# Antibody contacts with 7,8-dihydroneopterin aldolase

The target is 7,8-dihydroneopterin aldolase from Kordiimonadaceae.

Target sequence: MADDDLNRATIVPLPARPGLRRVFVRNYTAQARIGVWDHEKQAPQPVRISVDLSVLENGPHHGDELDGVVCYQDVVDTIDFILAGGHIQLVETLAERIAEQTLCDRRVVSVRVMVEKTTAVDGADSVGVEIERHRRA

Starting antibody Fv, numbered sequentially along each chain: VH: EVQLQQSGAELVRAGSSVKMSCKASGYSIIPLSDNWVKQRPGQGLEWIGYINDFDGDTKYNEKFKGKTTLTVDKSSSTAYMQLRSLTSEDSAVYFCARFDLTKTSRFKAYWGQGTTLTVSS VL: DISMTQGTSSLSARLGDRVTISCRASQDIDNELNWYQQKPDGTVSLLIYYASNLYSGVPSRFSGSGSGTDYSLTISTLEQEDIATYFCQQTDDVPYTFGGGTKLEIK

In silico complex, binder last:
């Protein structure tokens, strides 16, 4: 009767458990104006960039449509946009800018970015940094 | 997809200032610029300027330099336009639009619904 | 500033007609041109970008063409919902100027 509506412990359906999807770009090679040394400021150098996103799934697949998913081409386009800007001194700064921009999409839970200079140190395949950033509540 | 919600209509006195907002919701990895556009009643569209969400760079139509200030709050995904020293010439609908900053064939553009400003004497 | 001129401020056409709206730039804009539709309720949306690329979700009866200084928007088969004002905009150089608009009406 009316007494049943006093159950404040209402059975609320749990929201659908969000799945996670990895979206990635691995070993994207590009020319970057980057570095603190004078010779680095005179010409671009090769860099290798890897980006791994952990992305919330937005429910069942809605068909074979690009609009419904996080697109790795958007990540590549964003990297190219950042690289087309002015000179960047630190590889850490480049990695951070990429991470910050990808996290603007609220579906992105976390991102890992690796930036490598491939010709900066003789004898090393590469030198660089890797960062990981998580969305804050 | 990004959805833009602009602040409500404003009725203000000449000589005062107004600050209107444009809040984004939805999803975008692509860096966007926040563009503002003026449309007087029965008139065409006039570009005011943009602010780049990525680094805060601004560009203004010289006609609106001194009249407008564009800002962005990245934490709330909200862009703002302040108009100062209001006159009846400033009575218009003001749109925000966010345009793709990348130079690719996958261009994206999103428009707000417009904010009506009426400046009274 | 790059000025944008649309060939007419209004057009009347019948349902099913092929309609072409022109836009001329005061200098070469290297296909950096967008077309927008403004519905009577004031809503603005993108139709065409980079002179000829159809925006996602826009009906295929819309197309864009042109190069250099001369550009066109074509509606192959005019429908009732196409009653709107159409604007071109160049994005080659700041300020990103709009054409004056072409109001499309059904006869």
């Amino acid at each position: 009767m009316a007494d049943d509506d006093l159950n404040r412990a209402t059975i609320v359906p749990l929201p659908a458990r969000p799945g996670l999807r990895r979206v990635f770009v691995r070993n994207y090679t590009a020319q970057a104006r980057i570095g603190v040394w004078d010779h680095e400021k005179q010409a671009p150098q090769p860099v290798r960039i890897s980006v791994d996103l952990s992305v919330l799934e937005n429910g069942p697949h809605h068909g074979d449509e690009l609009d419904g998913v996080v697109c790795y081409q958007d990540v590549v386009d964003t990297i190219d946009f950042i690289l087309a800007g002015g000179h960047i001194q630190l590889v850490e700064t480049l990695a951070e800018r990429i991470a910050e921009q990808t996290l603007c999409d609220r579906r992105v839970v976390s991102v890992r970015v690796m930036v490598e200079k491939t010709t900066a140190v003789d004898g090393a395949d590469s030198v660089g940094v890797e960062i990981e950033r998580h969305r804050r509540a | 997809e990004v959805q833009l919600q602009q602040s409500g209509a404003e009725l203000v006195r000449a000589g005062s200032s107004v600050k209107m907002s444009c809040k984004a919701s939805g999803y975008s990895i692509i860096p966007l610029s926040d563009n503002w556009v003026k449309q007087r009643p029965g008139q065409g569209l006039e570009w005011i300027g943009y602010i780049n969400d990525f680094d805060g760079d601004t560009k203004y139509n010289e006609k609106f330099k001194g009249k407008t200030t564009l800002t962005v709050d990245k934490s709330s995904s909200t862009a703002y336009m302040q108009l100062r020293s209001l006159t009846s010439e400033d009575s218009a609908v003001y749109f925000c639009a966010r345009f793709d900053l990348t130079k690719t064939s996958r261009f994206k553009a999103y428009w707000g619904q417009g904010t009506t400003l009426t400046v009274s004497s | 500033d790059i000025s944008m001129t649309q060939g007419t401020s209004s057009l009347s056409a019948r349902l099913g007609d092929r309609v072409t709206i022109s836009c001329r730039a005061s200098q070469d804009i290297d296909n950096e041109l967008n077309w927008y539709q403004q519905k009577p309720d004031g809503t603005v949306s993108l139709l065409i970008y980079y002179a000829s690329n159809l925006y996602s979700g826009v009906p295929s009866r819309f197309s864009g063409s042109g190069s250099g200084t001369d550009y066109s928007l074509t509606i192959s088969t005019l429908e009732q919902e196409d009653i709107a004002t159409y604007f071109c905009q160049q994005t080659d150089d700041v300020p990103y100027t709009f054409g004056g608009g072409t109001k499309l009406e059904i006869k």

All structures and binding effects here are computed predictions that experiments would have to confirm.

## CDR-H1 and the neighbouring loops

The first design makes heavy-chain G26L+P31L+T104Y. In the starting antibody, our initial reference, Gly26 grazes target Arg106, Pro31 rests against target Thr78, Phe81 and Gln101, and Thr104 meets target Asp77. The predicted effect is strongly negative. No reliable pose emerges; the larger side chains may crowd the interface, but none can be blamed individually.

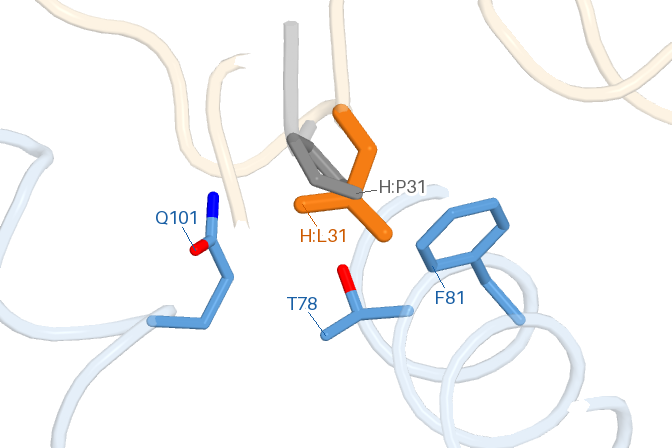
Heavy-chain P31L beside target Thr78, Phe81 and Gln101, with the old side chain gray, the new one orange and target residues blue. Here and below, any dashes link polar atoms that lie close in one sampled model; the description keeps to bonds found in a majority of the models.

Heavy-chain Y27F removes the hydroxyl from a ring lying against target Asp105, Arg106 and Arg107. It is predicted to be harmless but brings no gain, so the reference stays. Phenylalanine touches the same residues, suggesting that the hydroxyl adds little.

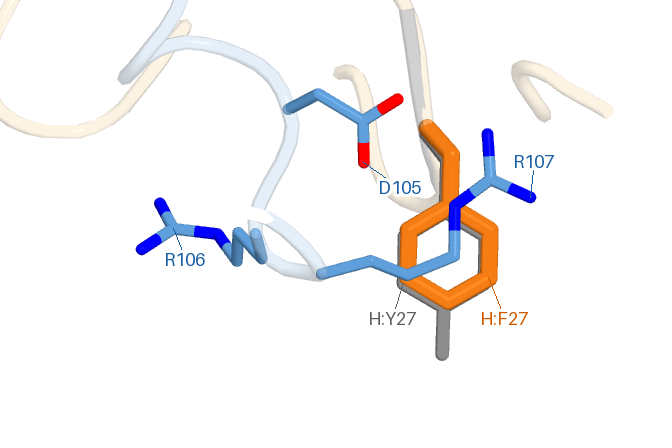
Heavy-chain Y27F with target Asp105, Arg106 and Arg107.

Heavy-chain Y27H+P31Y+N52K changes that same ring, the proline against target Thr78, Phe81 and Gln101, and an asparagine that just reaches target Phe81. The combination is predicted to be harmful. The antibody cannot be placed confidently, which leaves the cause unresolved.

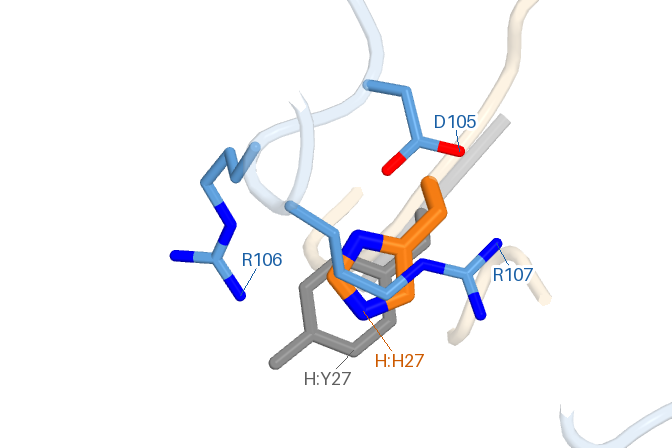
Heavy-chain Y27H with target Asp105, Arg106 and Arg107.

Next comes heavy-chain S28T+N52S+T104S. Ser28 brushes target Cys104 and Asp105, Asn52 brushes target Phe81, and Thr104 leans on target Asp77. The predicted effect is positive, and this design becomes the reference. Thr28 keeps its marginal contacts, Ser52 has no stable partner, and Ser104 hydrogen-bonds to target Asp77. A small hydroxyl donor suits a carboxylate and may explain the gain, although that edit is not tested alone.

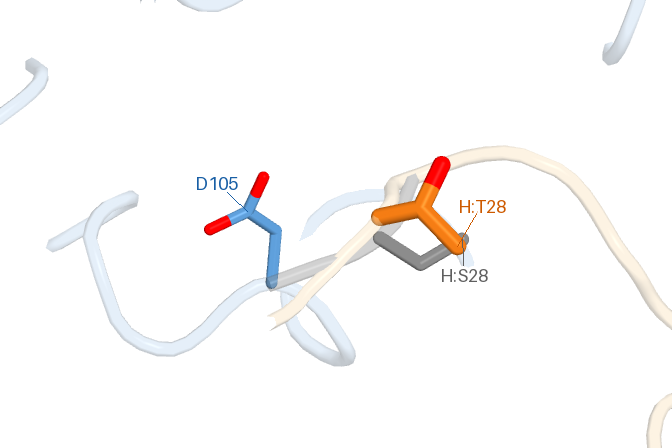
Heavy-chain S28T with target Asp105.

## CDR-H1 against the target helices

Heavy-chain Y27F+T28V+P31L alters the tyrosine now against target Asp105 and Arg106, the threonine skimming target Cys104 and Asp105, and the proline on target Thr78, Phe81 and Gln101. Together the edits are predicted to be very harmful. No dependable pose results. Since Y27F was tolerated earlier, suspicion falls on the other two.

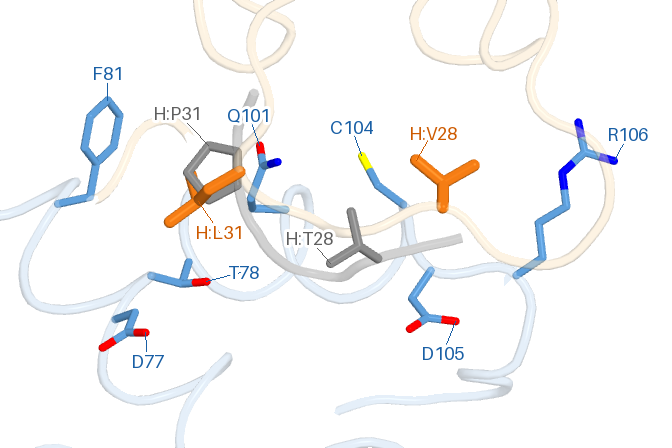
Heavy-chain P31L+T28V with target Asp77, Thr78, Phe81, Gln101, Cys104, Asp105 and Arg106.

Heavy-chain I29W replaces an isoleucine that nestles against target Thr102 and Asp105 and makes a backbone hydrogen bond to target Gln101. Here the predicted effect is strongly negative. The complex no longer has a convincing arrangement, perhaps because the rigid indole cannot fit while the backbone stays within hydrogen-bonding reach.

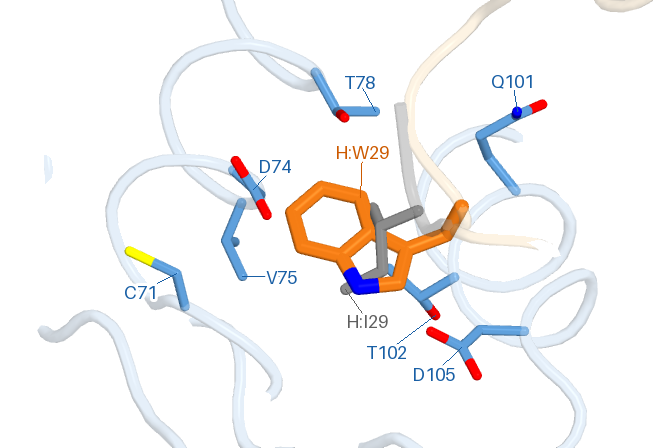
Heavy-chain I29W with target Cys71, Asp74, Val75, Thr78, Gln101, Thr102 and Asp105.

Heavy-chain P31V changes only the proline touching target Thr78, Phe81 and Gln101. It is predicted to be harmful. Valine retains target Phe81 and Gln101 but loses Thr78. Nearby, heavy-chain Ile29 gains contact with target Val75 and a backbone hydrogen bond to Thr78, while heavy-chain Ile30 gains one to target Gln101. These additions apparently cannot replace proline's compact fit or its restraint on the loop.

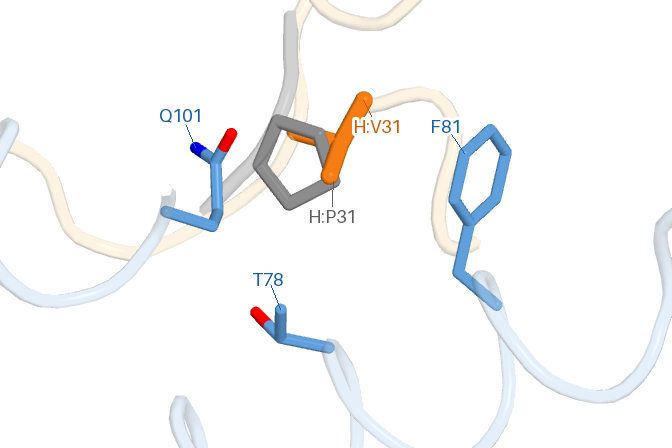
Heavy-chain P31V with target Thr78, Phe81 and Gln101.

## The Phe81 patch, the acidic surface and their surroundings

Heavy-chain F54Y+K108R comes with light-chain Y55K. Heavy-chain Phe54 contacts target Phe81, Ile82, Arg97 and Gln101, whereas the other two residues have no lasting partner. The set is predicted to be helpful, and all three edits enter the reference. Heavy-chain Tyr54 keeps target Phe81 and Ile82, and heavy-chain Arg108 forms a salt bridge with target Asp74. Light-chain Lys55 remains unengaged, and heavy-chain Tyr27 loses target Asp105. The new charge pair is a plausible contributor, though the credit cannot be divided.

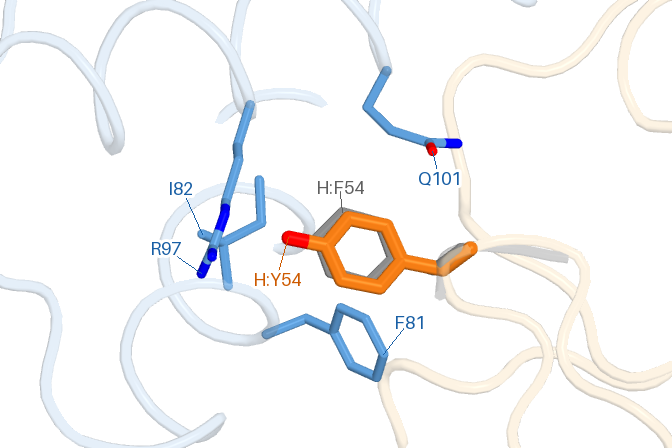
Heavy-chain F54Y with target Phe81, Ile82, Arg97 and Gln101.

Before heavy-chain I29R+R106F+R108I, Ile29 touches target Val70, Thr102 and Asp105 and keeps its bond to Gln101. Heavy-chain Arg106 contacts target Leu66 and pairs with Asp67, while heavy-chain Arg108 pairs with target Asp74. The predicted effect is sharply negative, with no trustworthy pose. Putting charge into a partly nonpolar site and removing the salt bridges could both be costly.

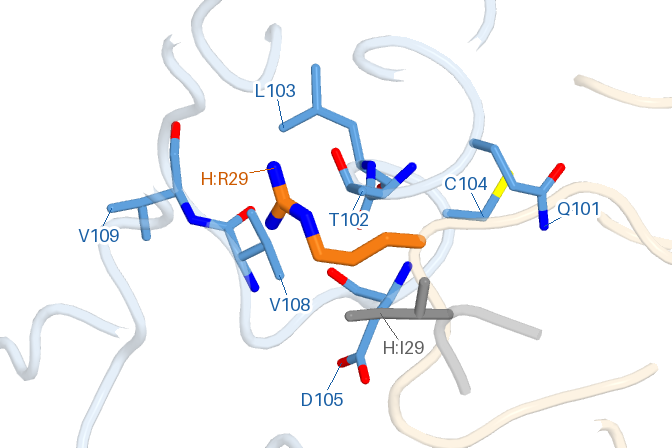
Heavy-chain I29R laid onto the reference pose, with target Gln101, Thr102, Leu103, Cys104, Asp105, Val108 and Val109.

Heavy-chain L32M edits a CDR-H1 residue with no persistent target contact. Its predicted effect is positive, making this the new reference. Methionine has no steady contact either, but heavy-chain Ile29 gains packing against target Val75 and a backbone hydrogen bond to Thr78. The flexible side chain may help the loop settle. The same gains accompanied P31V, however, so they alone do not guarantee improvement.

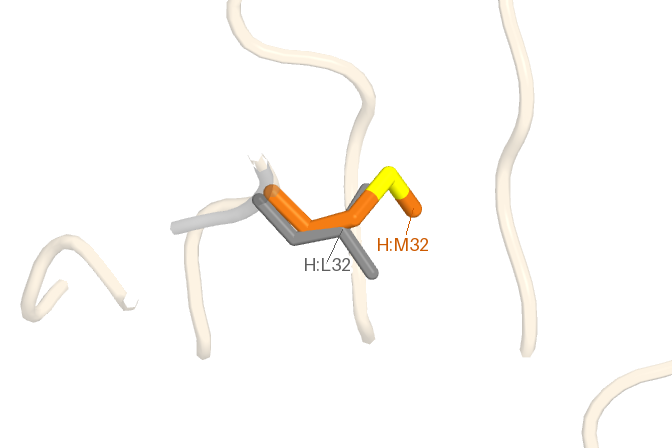
Heavy-chain L32M, with no target residue near enough to draw.

Light-chain S56V replaces a CDR-L2 serine that only skims target Glu65 and Asp67. The predicted effect is neutral, and the serine is kept. Valine makes no stable contact, suggesting that this light touch contributes little.

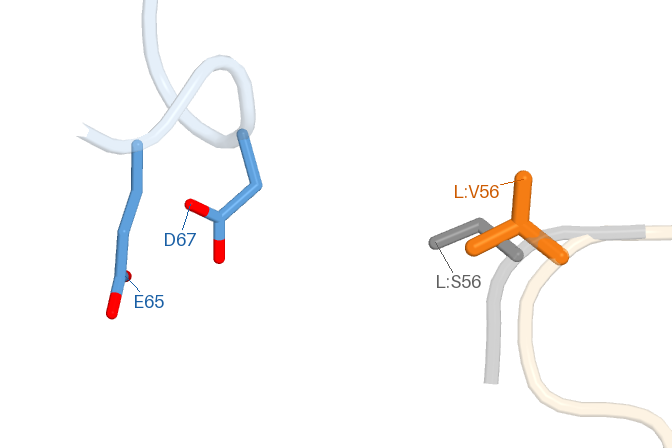
Light-chain S56V with target Glu65 and Asp67.

Another design joins heavy-chain I29Y+L101S to light-chain S56K. Heavy-chain Ile29 now sits among target Val70, Asp74, Val75, Thr102 and Asp105, with backbone bonds to Thr78 and Gln101. Heavy-chain Leu101 meets target Phe81, and light-chain Ser56 borders target Glu65 and Asp67. The edits are predicted to be severely harmful.

Even so, heavy-chain Tyr29 reaches target Leu53 and hydrogen-bonds to the backbones of Cys71 and Val75, and light-chain Lys56 forms a salt bridge with target Glu65. The bond to target Thr78 disappears, and target Phe81 loses heavy-chain Thr102 while facing serine in place of leucine. A strained loop or poorer nonpolar packing may outweigh the added contacts.

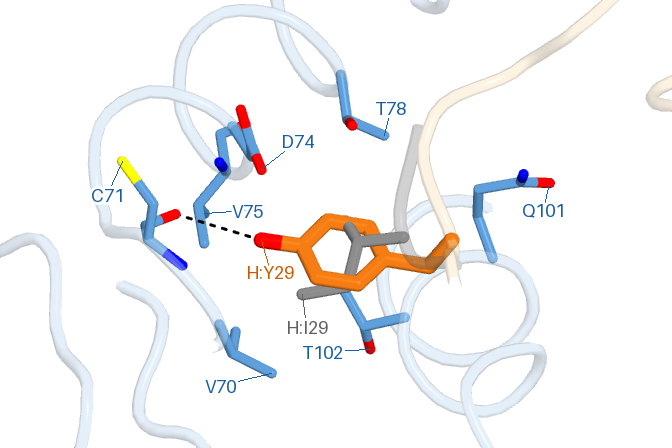
Heavy-chain I29Y with target Val70, Cys71, Asp74, Val75, Thr78, Gln101 and Thr102.

Heavy-chain G26Y+Y54N+S104F changes an unengaged glycine, the tyrosine on target Phe81 and Ile82, and the serine against target Asp77. A large negative effect is predicted. Tyr26 finds no partner, Asn54 keeps only target Phe81, and Phe104 lies against target Asp77 and Asp80. Taking a ring off a hydrophobic patch and placing one beside carboxylates probably suits neither site.

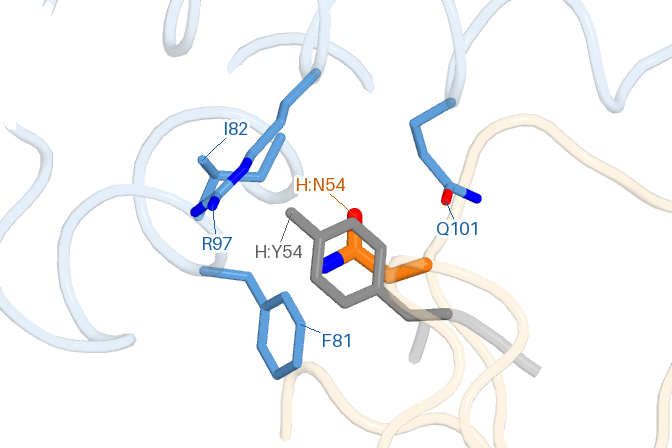
Heavy-chain Y54N with target Phe81, Ile82, Arg97 and Gln101.

## CDR-H3 and CDR-H1 around target Asp74 and Asp77

Heavy-chain T102Y+R106M+R108N replaces the threonine touching target Asp77 and Phe81, along with the arginines paired with target Asp67 and Asp74. This is predicted to be very harmful, and the binding mode becomes uncertain. Losing both positive charges is again a likely cause, though the bulkier tyrosine could contribute.

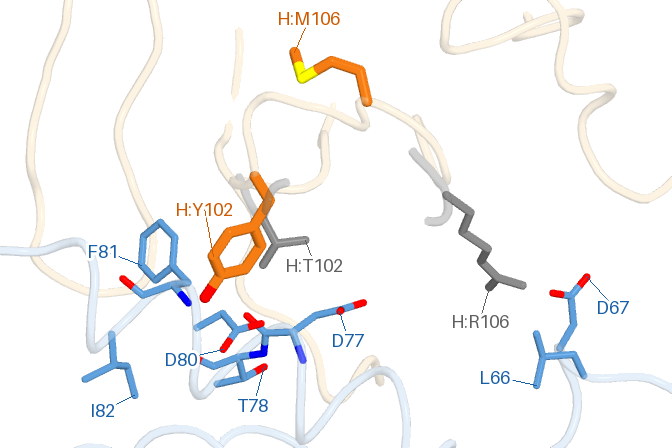
Heavy-chain T102Y+R106M laid onto the reference pose, with target Leu66, Asp67, Asp77, Thr78, Asp80, Phe81 and Ile82.

Heavy-chain Y27W+I29L+P31L edits the tyrosine now on target Cys104, the isoleucine between the target's Val75 and Thr102 helices, and the proline on target Thr78, Phe81 and Gln101. The predicted effect is strongly negative. Trp27 spreads onto target Asp105 and Arg106, but Leu29 loses target Val70 and Val75 and trades the backbone bond with Thr78 for one with Asp105. Heavy-chain Leu31 misses target Thr78, and heavy-chain Ser104 leaves target Asp77. Extra contact at the edge seems a poor exchange for a close fit on the helices.

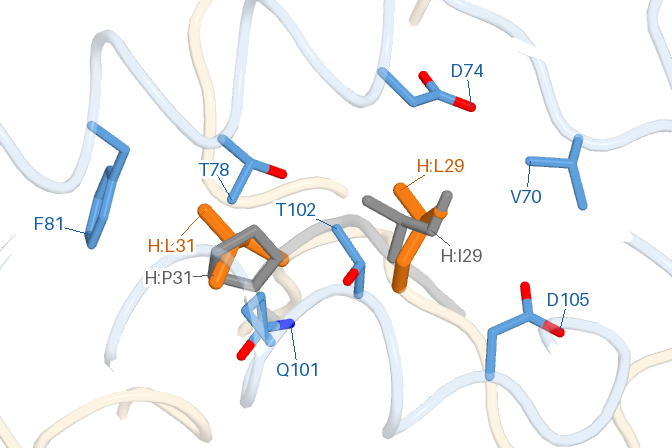
Heavy-chain I29L+P31L with target Val70, Asp74, Thr78, Phe81, Gln101, Thr102 and Asp105.

Heavy-chain S104L changes just the serine beside target Asp77. On its own, it is predicted to be highly harmful, and no reliable pose is found. Leucine is larger and its side chain cannot hydrogen-bond, so it probably crowds the carboxylate and shields it from water. The earlier tyrosine and phenylalanine designs are consistent with a size limit here.

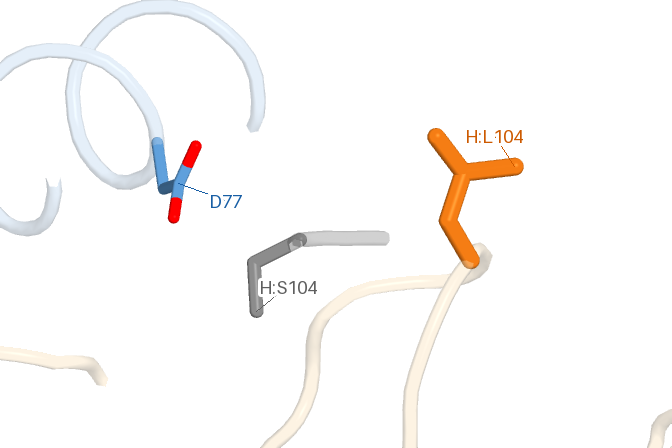
Heavy-chain S104L laid onto the reference pose, with target Asp77.

Heavy-chain R108T replaces the arginine paired with target Asp74. The edit is predicted to be harmless, with no advantage, and is not carried forward. Thr108 has no steady contact, but heavy-chain Arg106 switches from target Asp67 to Asp74, and heavy-chain Ser104 hydrogen-bonds to target Asp77. The neighbours appear to compensate.

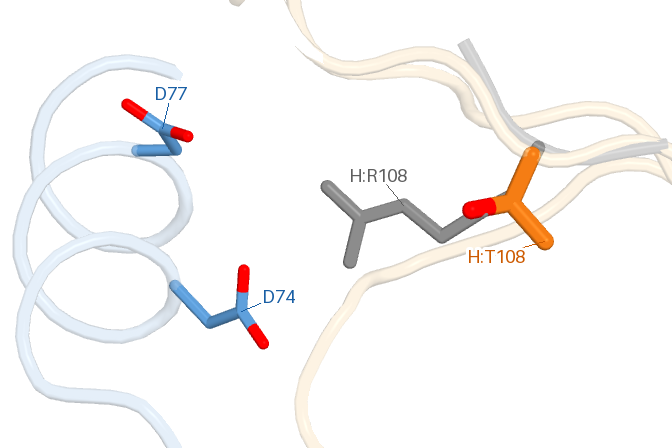
Heavy-chain R108T with target Asp74 and Asp77.

## The whole interface

The best design carries heavy-chain S28T+L32M+N52S+F54Y+T104S+K108R and light-chain Y55K. Relative to the start, the predicted effect is strongly positive, and the interface is modelled with confidence.

Final sequences: VH: EVQLQQSGAELVRAGSSVKMSCKASGYTIIPMSDNWVKQRPGQGLEWIGYISDYDGDTKYNEKFKGKTTLTVDKSSSTAYMQLRSLTSEDSAVYFCARFDLTKSSRFRAYWGQGTTLTVSS VL: DISMTQGTSSLSARLGDRVTISCRASQDIDNELNWYQQKPDGTVSLLIYYASNLKSGVPSRFSGSGSGTDYSLTISTLEQEDIATYFCQQTDDVPYTFGGGTKLEIK

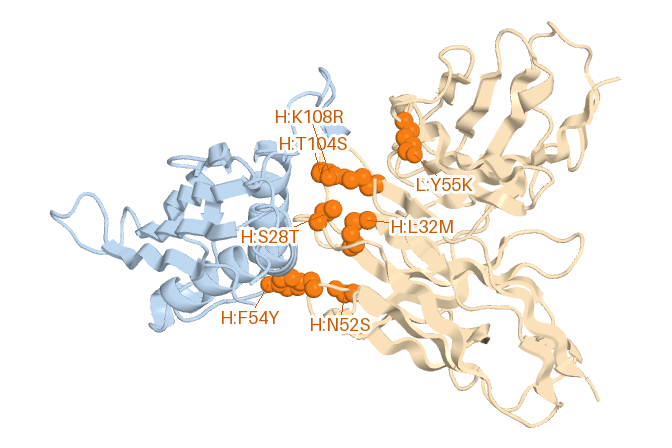
The final complex, with the target pale blue, the antibody pale orange and side chains that differ from the start as orange spheres.

The predictions favor a closely fitted CDR-H1, with heavy-chain Ile29 among target Val70, Val75 and Thr102, its backbone bonded to Thr78 and Gln101, and heavy-chain Pro31 against target Thr78 and Phe81. Heavy-chain Met32 seems to help indirectly, while position 27 accepts tyrosine or phenylalanine. In the favored designs, an aromatic ring at heavy-chain 54 and leucine at 101 cover target Phe81.

Facing the target's acidic residues, the predictions favor a small hydroxyl side chain at heavy-chain 104 for Asp77, and a CDR-H3 arginine, at 106 or 108, within reach of Asp74. Single edits argue against tryptophan at heavy-chain 29, valine at 31 and leucine at 104. Combined edits suggest, less directly, avoiding other replacements of heavy-chain Ile29 and Pro31, aromatic bulk beside target Asp77, and the loss of both arginines.